Edits to a minibinder against a polymerase nucleotidyl transferase domain-containing protein

The target is a polymerase nucleotidyl transferase domain-containing protein from Planctomycetota.

Target sequence: MALVCRDAIRAKYPTARIVLYGSYARGQAGPESDLDLLVLLDEDVTPEKKRIIRDMLYDIGLAEDFVISVIIRSVEKWNSPISQAMLLYRIIQQEGIQVA

Starting binder sequence: HLTDAEKVRLYFRQPDAIERARDSEPPSTLIAALLRINAAAAQLPVDDGVTRLAARISDMVSDYEALQ

Co-folded model of the target and the binder:
């Protein structure tokens, strides 16, 4: 499932990095677990880009009967001091799996 | 005024709780509250609930920064 999402996003954003986190990354996913993805773009993240990516992932989730939860950030903002203070940053640093 | 324990319980059970608190405080104060809740959640064992809360806090902080 994560590979399908990666390929769809990279069709429009070829350098995008996709990181799996949460229960799927921990190997603890159950039938109702969300697929949790962090998407890092090498460009500024605008509301339009967020909508494009969210629409792609919504369509994939509907077709595959998955709930996909996505966070979309630029690489620059993901590495900012305020982002690094977030618990989410630590969780992903510790358990995140980059989808090649 | 909520205790840290009450804040954590509220946000685990009600994902819109931060949004409801927004109407009673200025945006800079709400960012500070979100960071305090983030720090409190960081003391819990990581599971699906804590992960979801961490993601919502991160989104809300990002949304408030964009509005400033």
């Amino acid at each position: 499932m994560a590979l399908v999402c990666r390929d769809a996003i990279r069709a429009k954003y070829p350098t995008a990095r996709i990181v799996l986190y949460g229960s799927y990354a921990r190997g603890q996913a159950g039938p109702e677990s969300d697929l949790d993805l962090l998407v890092l773009l090498d460009e500024d993240v605008t509301p339009e880009k967020k909508r494009i990516i969210r629409d792609m992932l919504y369509d994939i989730g509907l077709a595959e009967d998955f709930v996909i939860s996505v966070i979309i950030r630029s690489v620059e903002k993901w590495n900012s001091p305020i982002s690094q203070a977030m618990l989410l940053y630590r969780i992903i640093q510790q358990e995140g799996i980059q989808v090649a | 005024h909520l205790t840290d324990a009450e804040k954590v319980r509220l946000y685990f059970r009600q994902p819109d709780a931060i949004e409801r608190a927004r109407d009673s405080e200025p945006p800079s104060t709400l960012i500070a509250a979100l960071l305090r809740i983030n720090a409190a959640a960081a003391q819990l064992p990581v599971d699906d609930g804590v992960t979801r809360l961490a993601a919502r806090i991160s989104d809300m902080v990002s949304d408030y920064e964009a509005l400033q």

All structures and binding effects described here are computed, and none has been measured.

Versus the starting design, which is the first incumbent, a binder with lysine in place of Leu10 is predicted to bind about equally well. Neither side chain at this first-helix position makes steady contact with the target. Elsewhere, binder Arg52 loses its salt bridge to target Asp34 at no evident cost. The edit is not kept.

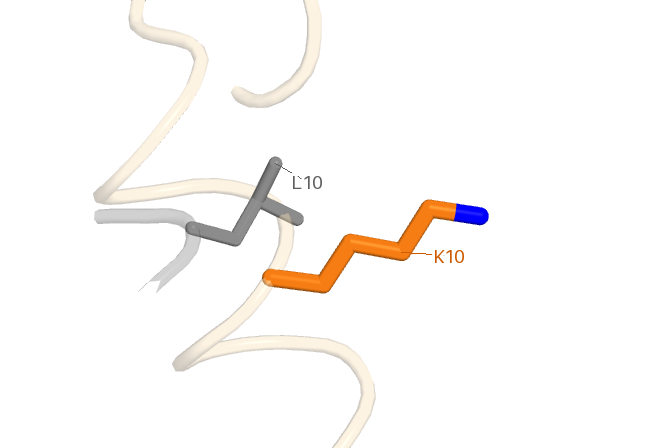
Lysine in place of Leu10, with the old binder laid onto the new pose, the old side chain gray and the new one orange; target residues, blue in other close-ups, are too distant to be drawn. Each close-up shows one of several predicted models, with close polar atoms joined by dashes; the discussion ignores those that don't recur across predictions.

With leucine in place of both Asn38 and Ser58, predicted affinity falls far below that of the incumbent. In the incumbent, Asn38 on the second helix hydrogen-bonds to the backbone of target Ala85 and Leu87, and Ser58 on the third hydrogen-bonds to target Arg73. A leucine side chain cannot form such bonds, which may explain the loss. However, the variant cannot be placed reliably on the target, and neither edit can be blamed alone. Both are dropped.

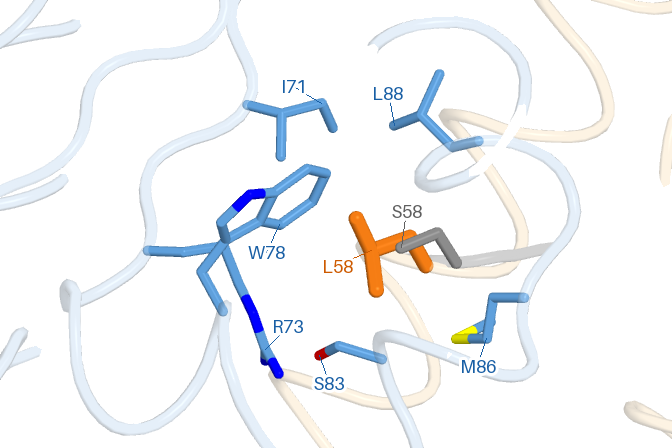
Leucine in place of Ser58, with target residues including Ile71, Arg73, Met86 and Leu88.

Carrying glutamate in place of Asp59, the design is expected to bind more strongly than the incumbent. This third-helix position keeps its salt bridge to target Arg73 and now also rests against target Ile71, probably because the extra methylene adds reach and nonpolar surface. Binder Ser58 gains contact with target Met86, while binder Arg52 loses its bridge to target Asp34. The variant becomes the incumbent.

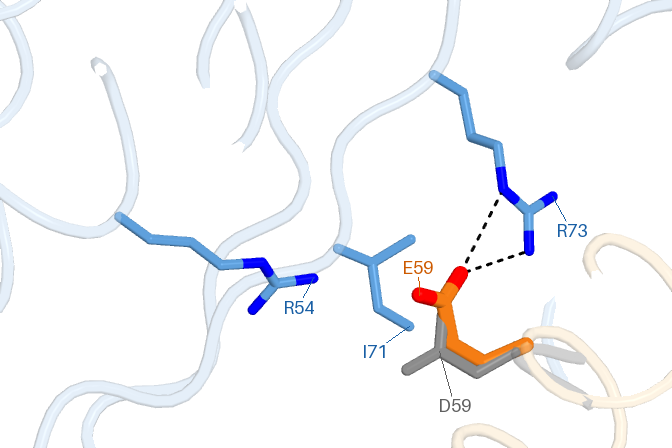
Glutamate in place of Asp59, with target Arg54, Ile71 and Arg73.

Against the incumbent, phenylalanine in place of Tyr64 gives far better predicted binding. The edit removes a hydroxyl from an aromatic ring on the third helix. Neither ring engages the target steadily, so the contacts do not explain the gain. Phe64 is carried forward.

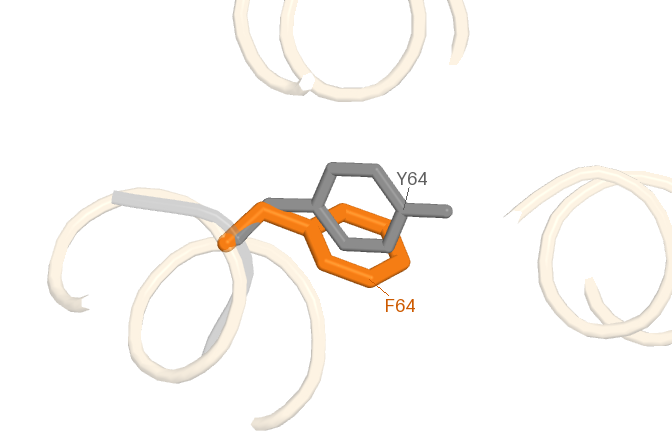
Phenylalanine in place of Tyr64, with no target residue near enough to draw.

With alanine in place of Arg9 and aspartate in place of Ser62, computed affinity rises relative to the incumbent. Position 9, on the first helix, has no steady target contact in either form. On the third helix, Ser62 only grazes target Arg73, whereas Asp62 lies against it and forms salt bridges with target Lys50, Arg73 and Lys77. A carboxylate amid these positive charges is a plausible source of the gain, though the edits are not tested separately. Both are kept.

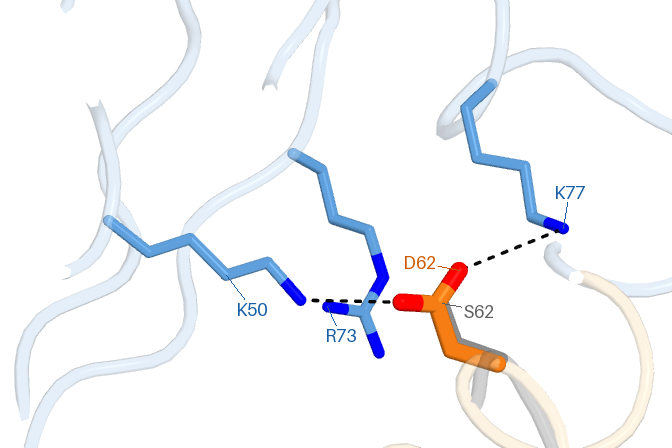
Aspartate in place of Ser62, with target Lys50, Arg73 and Lys77.

Carrying proline in place of Asp4 and asparagine in place of Asp47, the binder is predicted to be weaker than the incumbent. Position 4, on the first helix, stays off the interface, and loop position 47 only brushes target Arg26 before and after. Each edit removes a negative charge, and the backbone hydrogen bond between binder Ala42 and target Arg90 disappears. The pair is discarded.

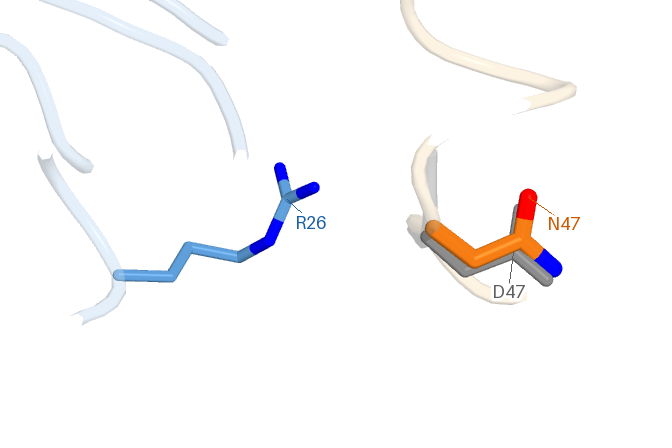
Asparagine in place of Asp47, with target Arg26.

Versus the incumbent, asparagine in place of Asp47 alone is modelled to bind worse. Its marginal contact with target Arg26 is unchanged and offers no explanation, although the neutral amide may forfeit a longer-range attraction to that arginine. Asp47 stays.

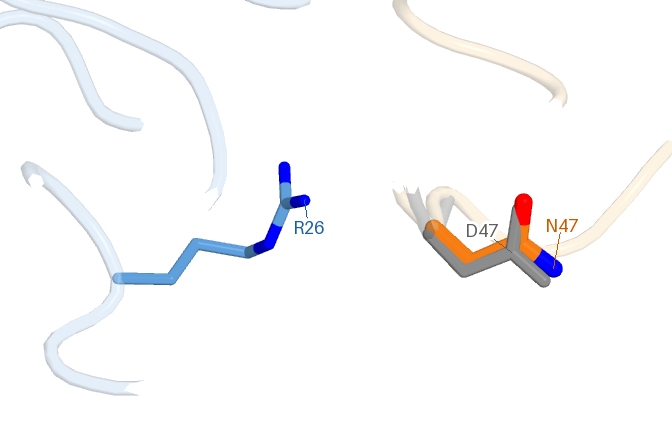
Asparagine in place of Asp47, shown beside target Arg26.

With glutamine in place of Glu65, predicted affinity decreases relative to the incumbent. This third-helix side chain still lies against target Ile82 but, now uncharged, loses its salt bridge to target Lys77. A new contact between binder Ile57 and target Met86 apparently does not compensate, and the variant is set aside.

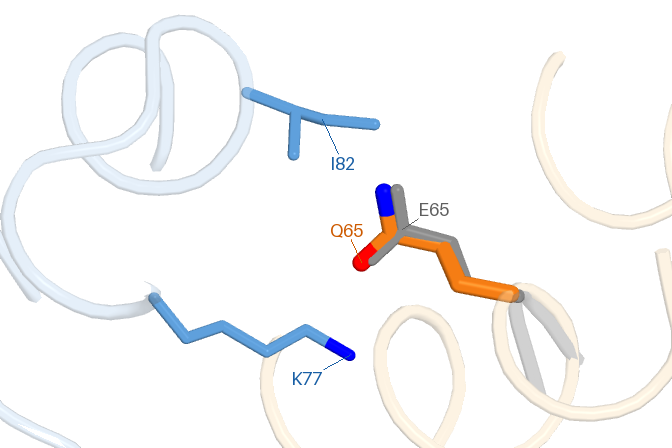
Glutamine in place of Glu65, with target Lys77 and Ile82.

Carrying aspartate in place of Ala66, the design is expected to bind more weakly than the incumbent. Neither residue, near the end of the third helix, holds a contact with the target. Aspartate suits a helix's carboxyl end less well than alanine does, which might matter, but the contacts give no reason. Ala66 is retained.

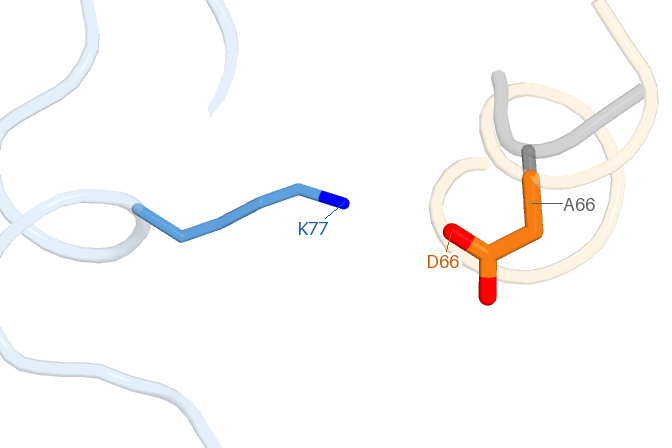
Aspartate in place of Ala66, with target Lys77.

Against the incumbent, alanine in place of Val50 together with glutamine in place of Glu65 gives far worse predicted binding. On the third helix, Val50 only skims target Leu87, and Ala50 skims target Leu87 and Ile91. Gln65 remains on target Ile82 and trades the salt bridge to target Lys77 for a hydrogen bond. The loss exceeds that from Gln65 alone, suggesting that valine's bulk matters despite its slight contact. The incumbent stands.

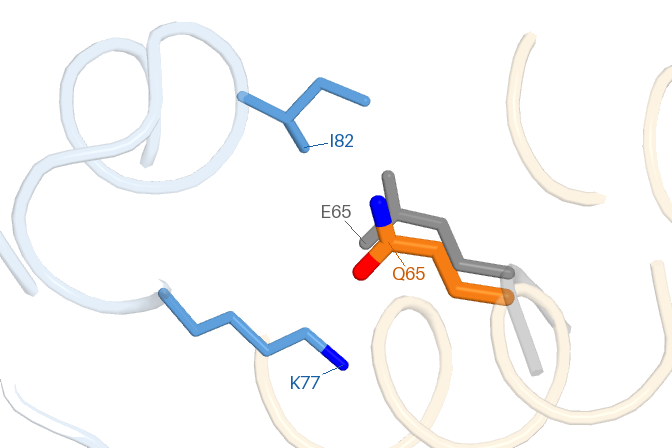
Glutamine in place of Glu65, shown beside target Lys77 and Ile82.

With leucine in place of Pro15 and glutamine in place of Glu65, computed affinity increases over the incumbent. As with Gln65 alone, the bridge to target Lys77 goes, contact with target Ile82 stays, and binder Ile57 meets target Met86. Because that edit is unfavorable by itself, the gain points to Leu15, although position 15 has no steady target contact before or after. Replacing proline restores a backbone amide hydrogen and may steady the first helix. Both edits are carried forward.

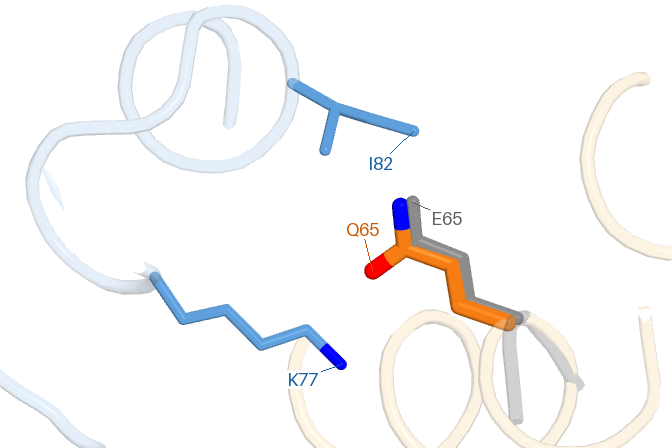
Glutamine in place of Glu65, with target Lys77 and Ile82 drawn.

Carrying methionine in place of Leu35, the binder is predicted to be about as strong as the incumbent. Leu35, on the second helix, sits against target Met86, and the longer methionine also reaches target Ala85. Either hydrophobic side chain seems to serve, and Leu35 remains.

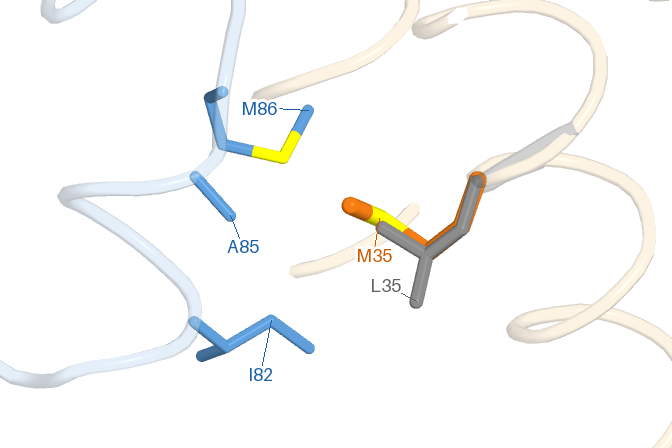
Methionine in place of Leu35, with target Ile82, Ala85 and Met86.

Versus the incumbent, a variant with isoleucine in place of Val46 and glutamate in place of Gln65 is modelled to bind about equally well. Loop position 46 leans on target Ile91 with either branched side chain. Glu65 keeps contact with target Ile82 and restores the salt bridge to target Lys77. The bridge may matter little in this background, or Ile46 may offset it. Neither edit is adopted.

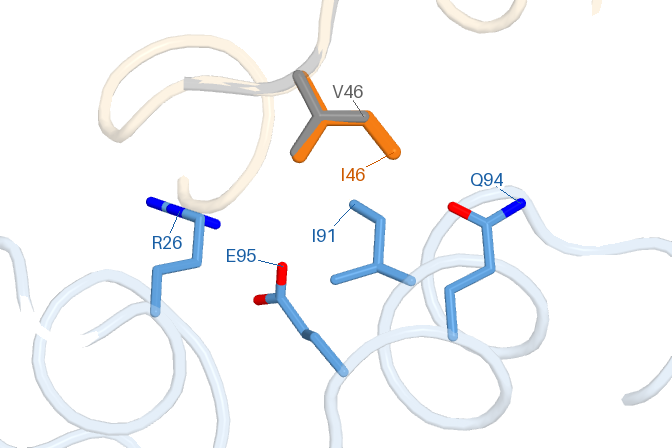
Isoleucine in place of Val46, with target Arg26, Ile91, Gln94 and Glu95.

With serine in place of Asp4 and asparagine in place of Asp47, predicted affinity roughly matches that of the incumbent. Position 4 remains off the interface, and position 47 still only brushes target Arg26. Ser4 or the changed background may mask the earlier cost of Asn47, but the contacts cannot distinguish these possibilities. Both aspartates stay.

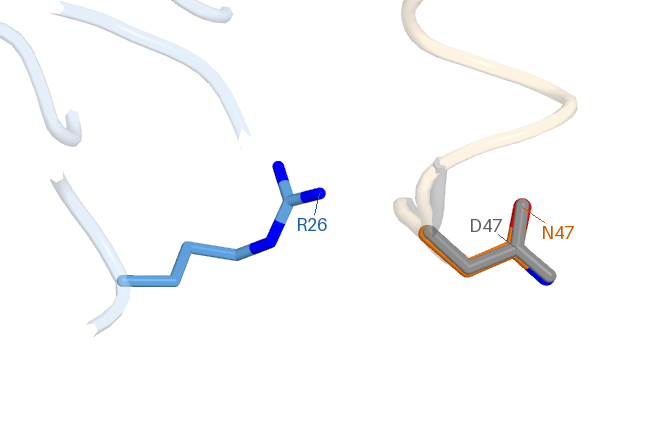
Asparagine in place of Asp47, with target Arg26 drawn.

Carrying valine in place of Leu35 and glutamine in place of Ala54, the design is expected to be a far weaker binder than the incumbent. The shorter Val35 loses contact with target Met86. Ala54, on the third helix, nestles against target Leu87 and Leu88, and Gln54 adds contact with target Ile91 and a hydrogen bond to the target Leu88 backbone. However, hydrogen bonds vanish between binder Asn38 and target Ala85, binder Ala42 and target Arg90, and binder Thr51 and target Arg26. The larger glutamine may wedge the surfaces apart, though its effect cannot be separated from valine's. Both edits are dropped.

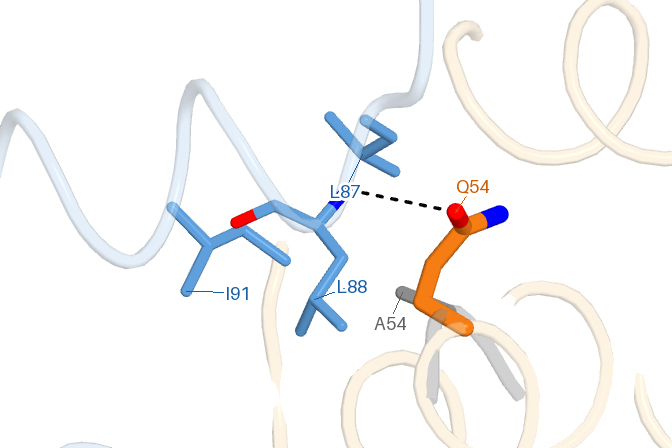
Glutamine in place of Ala54, with target Leu87, Leu88 and Ile91.

Against the incumbent, glutamine in place of Glu19 with aspartate in place of Ala66 leaves predicted binding about the same. Position 19, on the first helix, makes no lasting target contact either way. Asp66 this time forms a salt bridge with target Lys77, perhaps because binder position 65 is no longer acidic. The pair brings no net gain and is not kept.

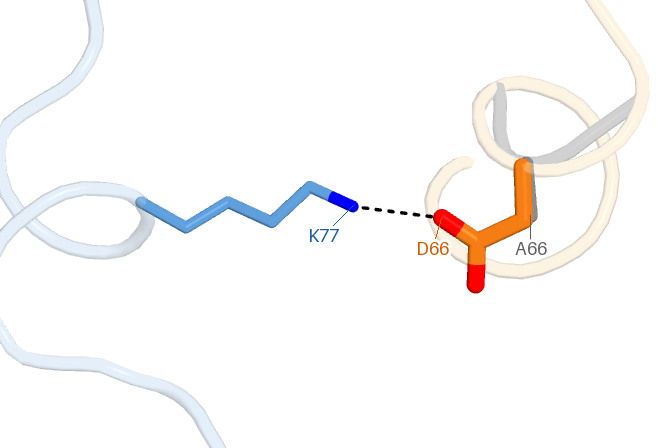
Aspartate in place of Ala66, shown beside target Lys77.

With leucine in place of Arg52, computed affinity is about level with the incumbent. Arg52, on the third helix, forms salt bridges with target Asp34 and Asp36, whereas leucine makes no steady contact. Meanwhile, binder Gln65 gains a hydrogen bond to target Lys77. The arginine's bridges may do little more than repay the cost of removing water from their charges. The incumbent is unchanged.

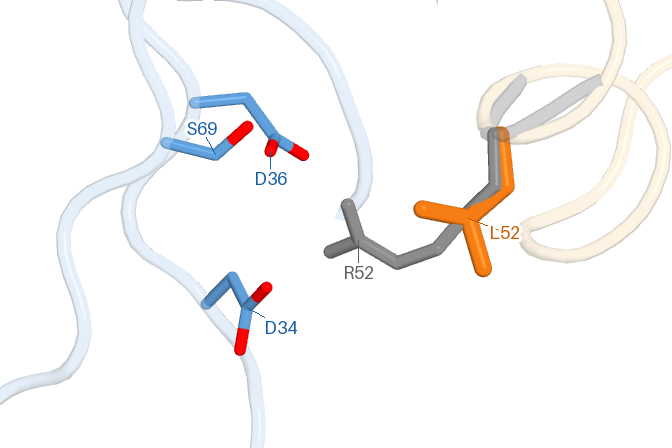
Leucine in place of Arg52, with target Asp34, Asp36 and Ser69.

The best design overall carries Ala9, Leu15, Glu59, Asp62, Phe64 and Gln65. It is predicted to bind far better than the starting design, and its interface is modelled with confidence.

Final binder sequence: HLTDAEKVALYFRQLDAIERARDSEPPSTLIAALLRINAAAAQLPVDDGVTRLAARISEMVDDFQALQ

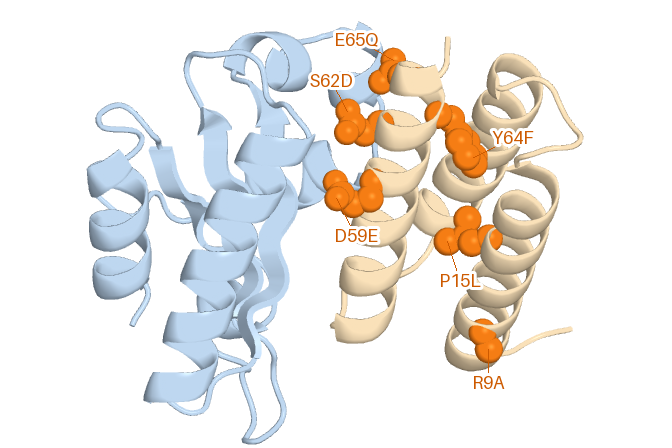
The whole final complex, with the target pale blue, the binder pale orange and the side chains that differ from the start as orange spheres.

The predictions favor acidic side chains facing the target's basic patch: binder Glu59 pairs with target Arg54 and Arg73 in the final model, and binder Asp62 with target Lys50, Arg73 and Lys77. Nonpolar binder residues Leu35, Val46, Ala54, Ile57 and Val61 cover target Ile82, Met86, Leu87, Leu88 and Ile91, with methionine tolerated at binder position 35. Compact polar residues at binder positions 38, 51 and 58 supply hydrogen bonds, and binder Asp48 pairs with target Arg26. The salt bridges of binder Arg52 appear dispensable, while the value of an acid at binder position 65 may depend on context. Away from the interface, the predictions favor Phe64 and Leu15 on the binder. They disfavor Asn47 or Asp66 as lone binder edits and, most strongly, the pairings of Leu38 with Leu58, Ala50 with Gln65, and Val35 with Gln54.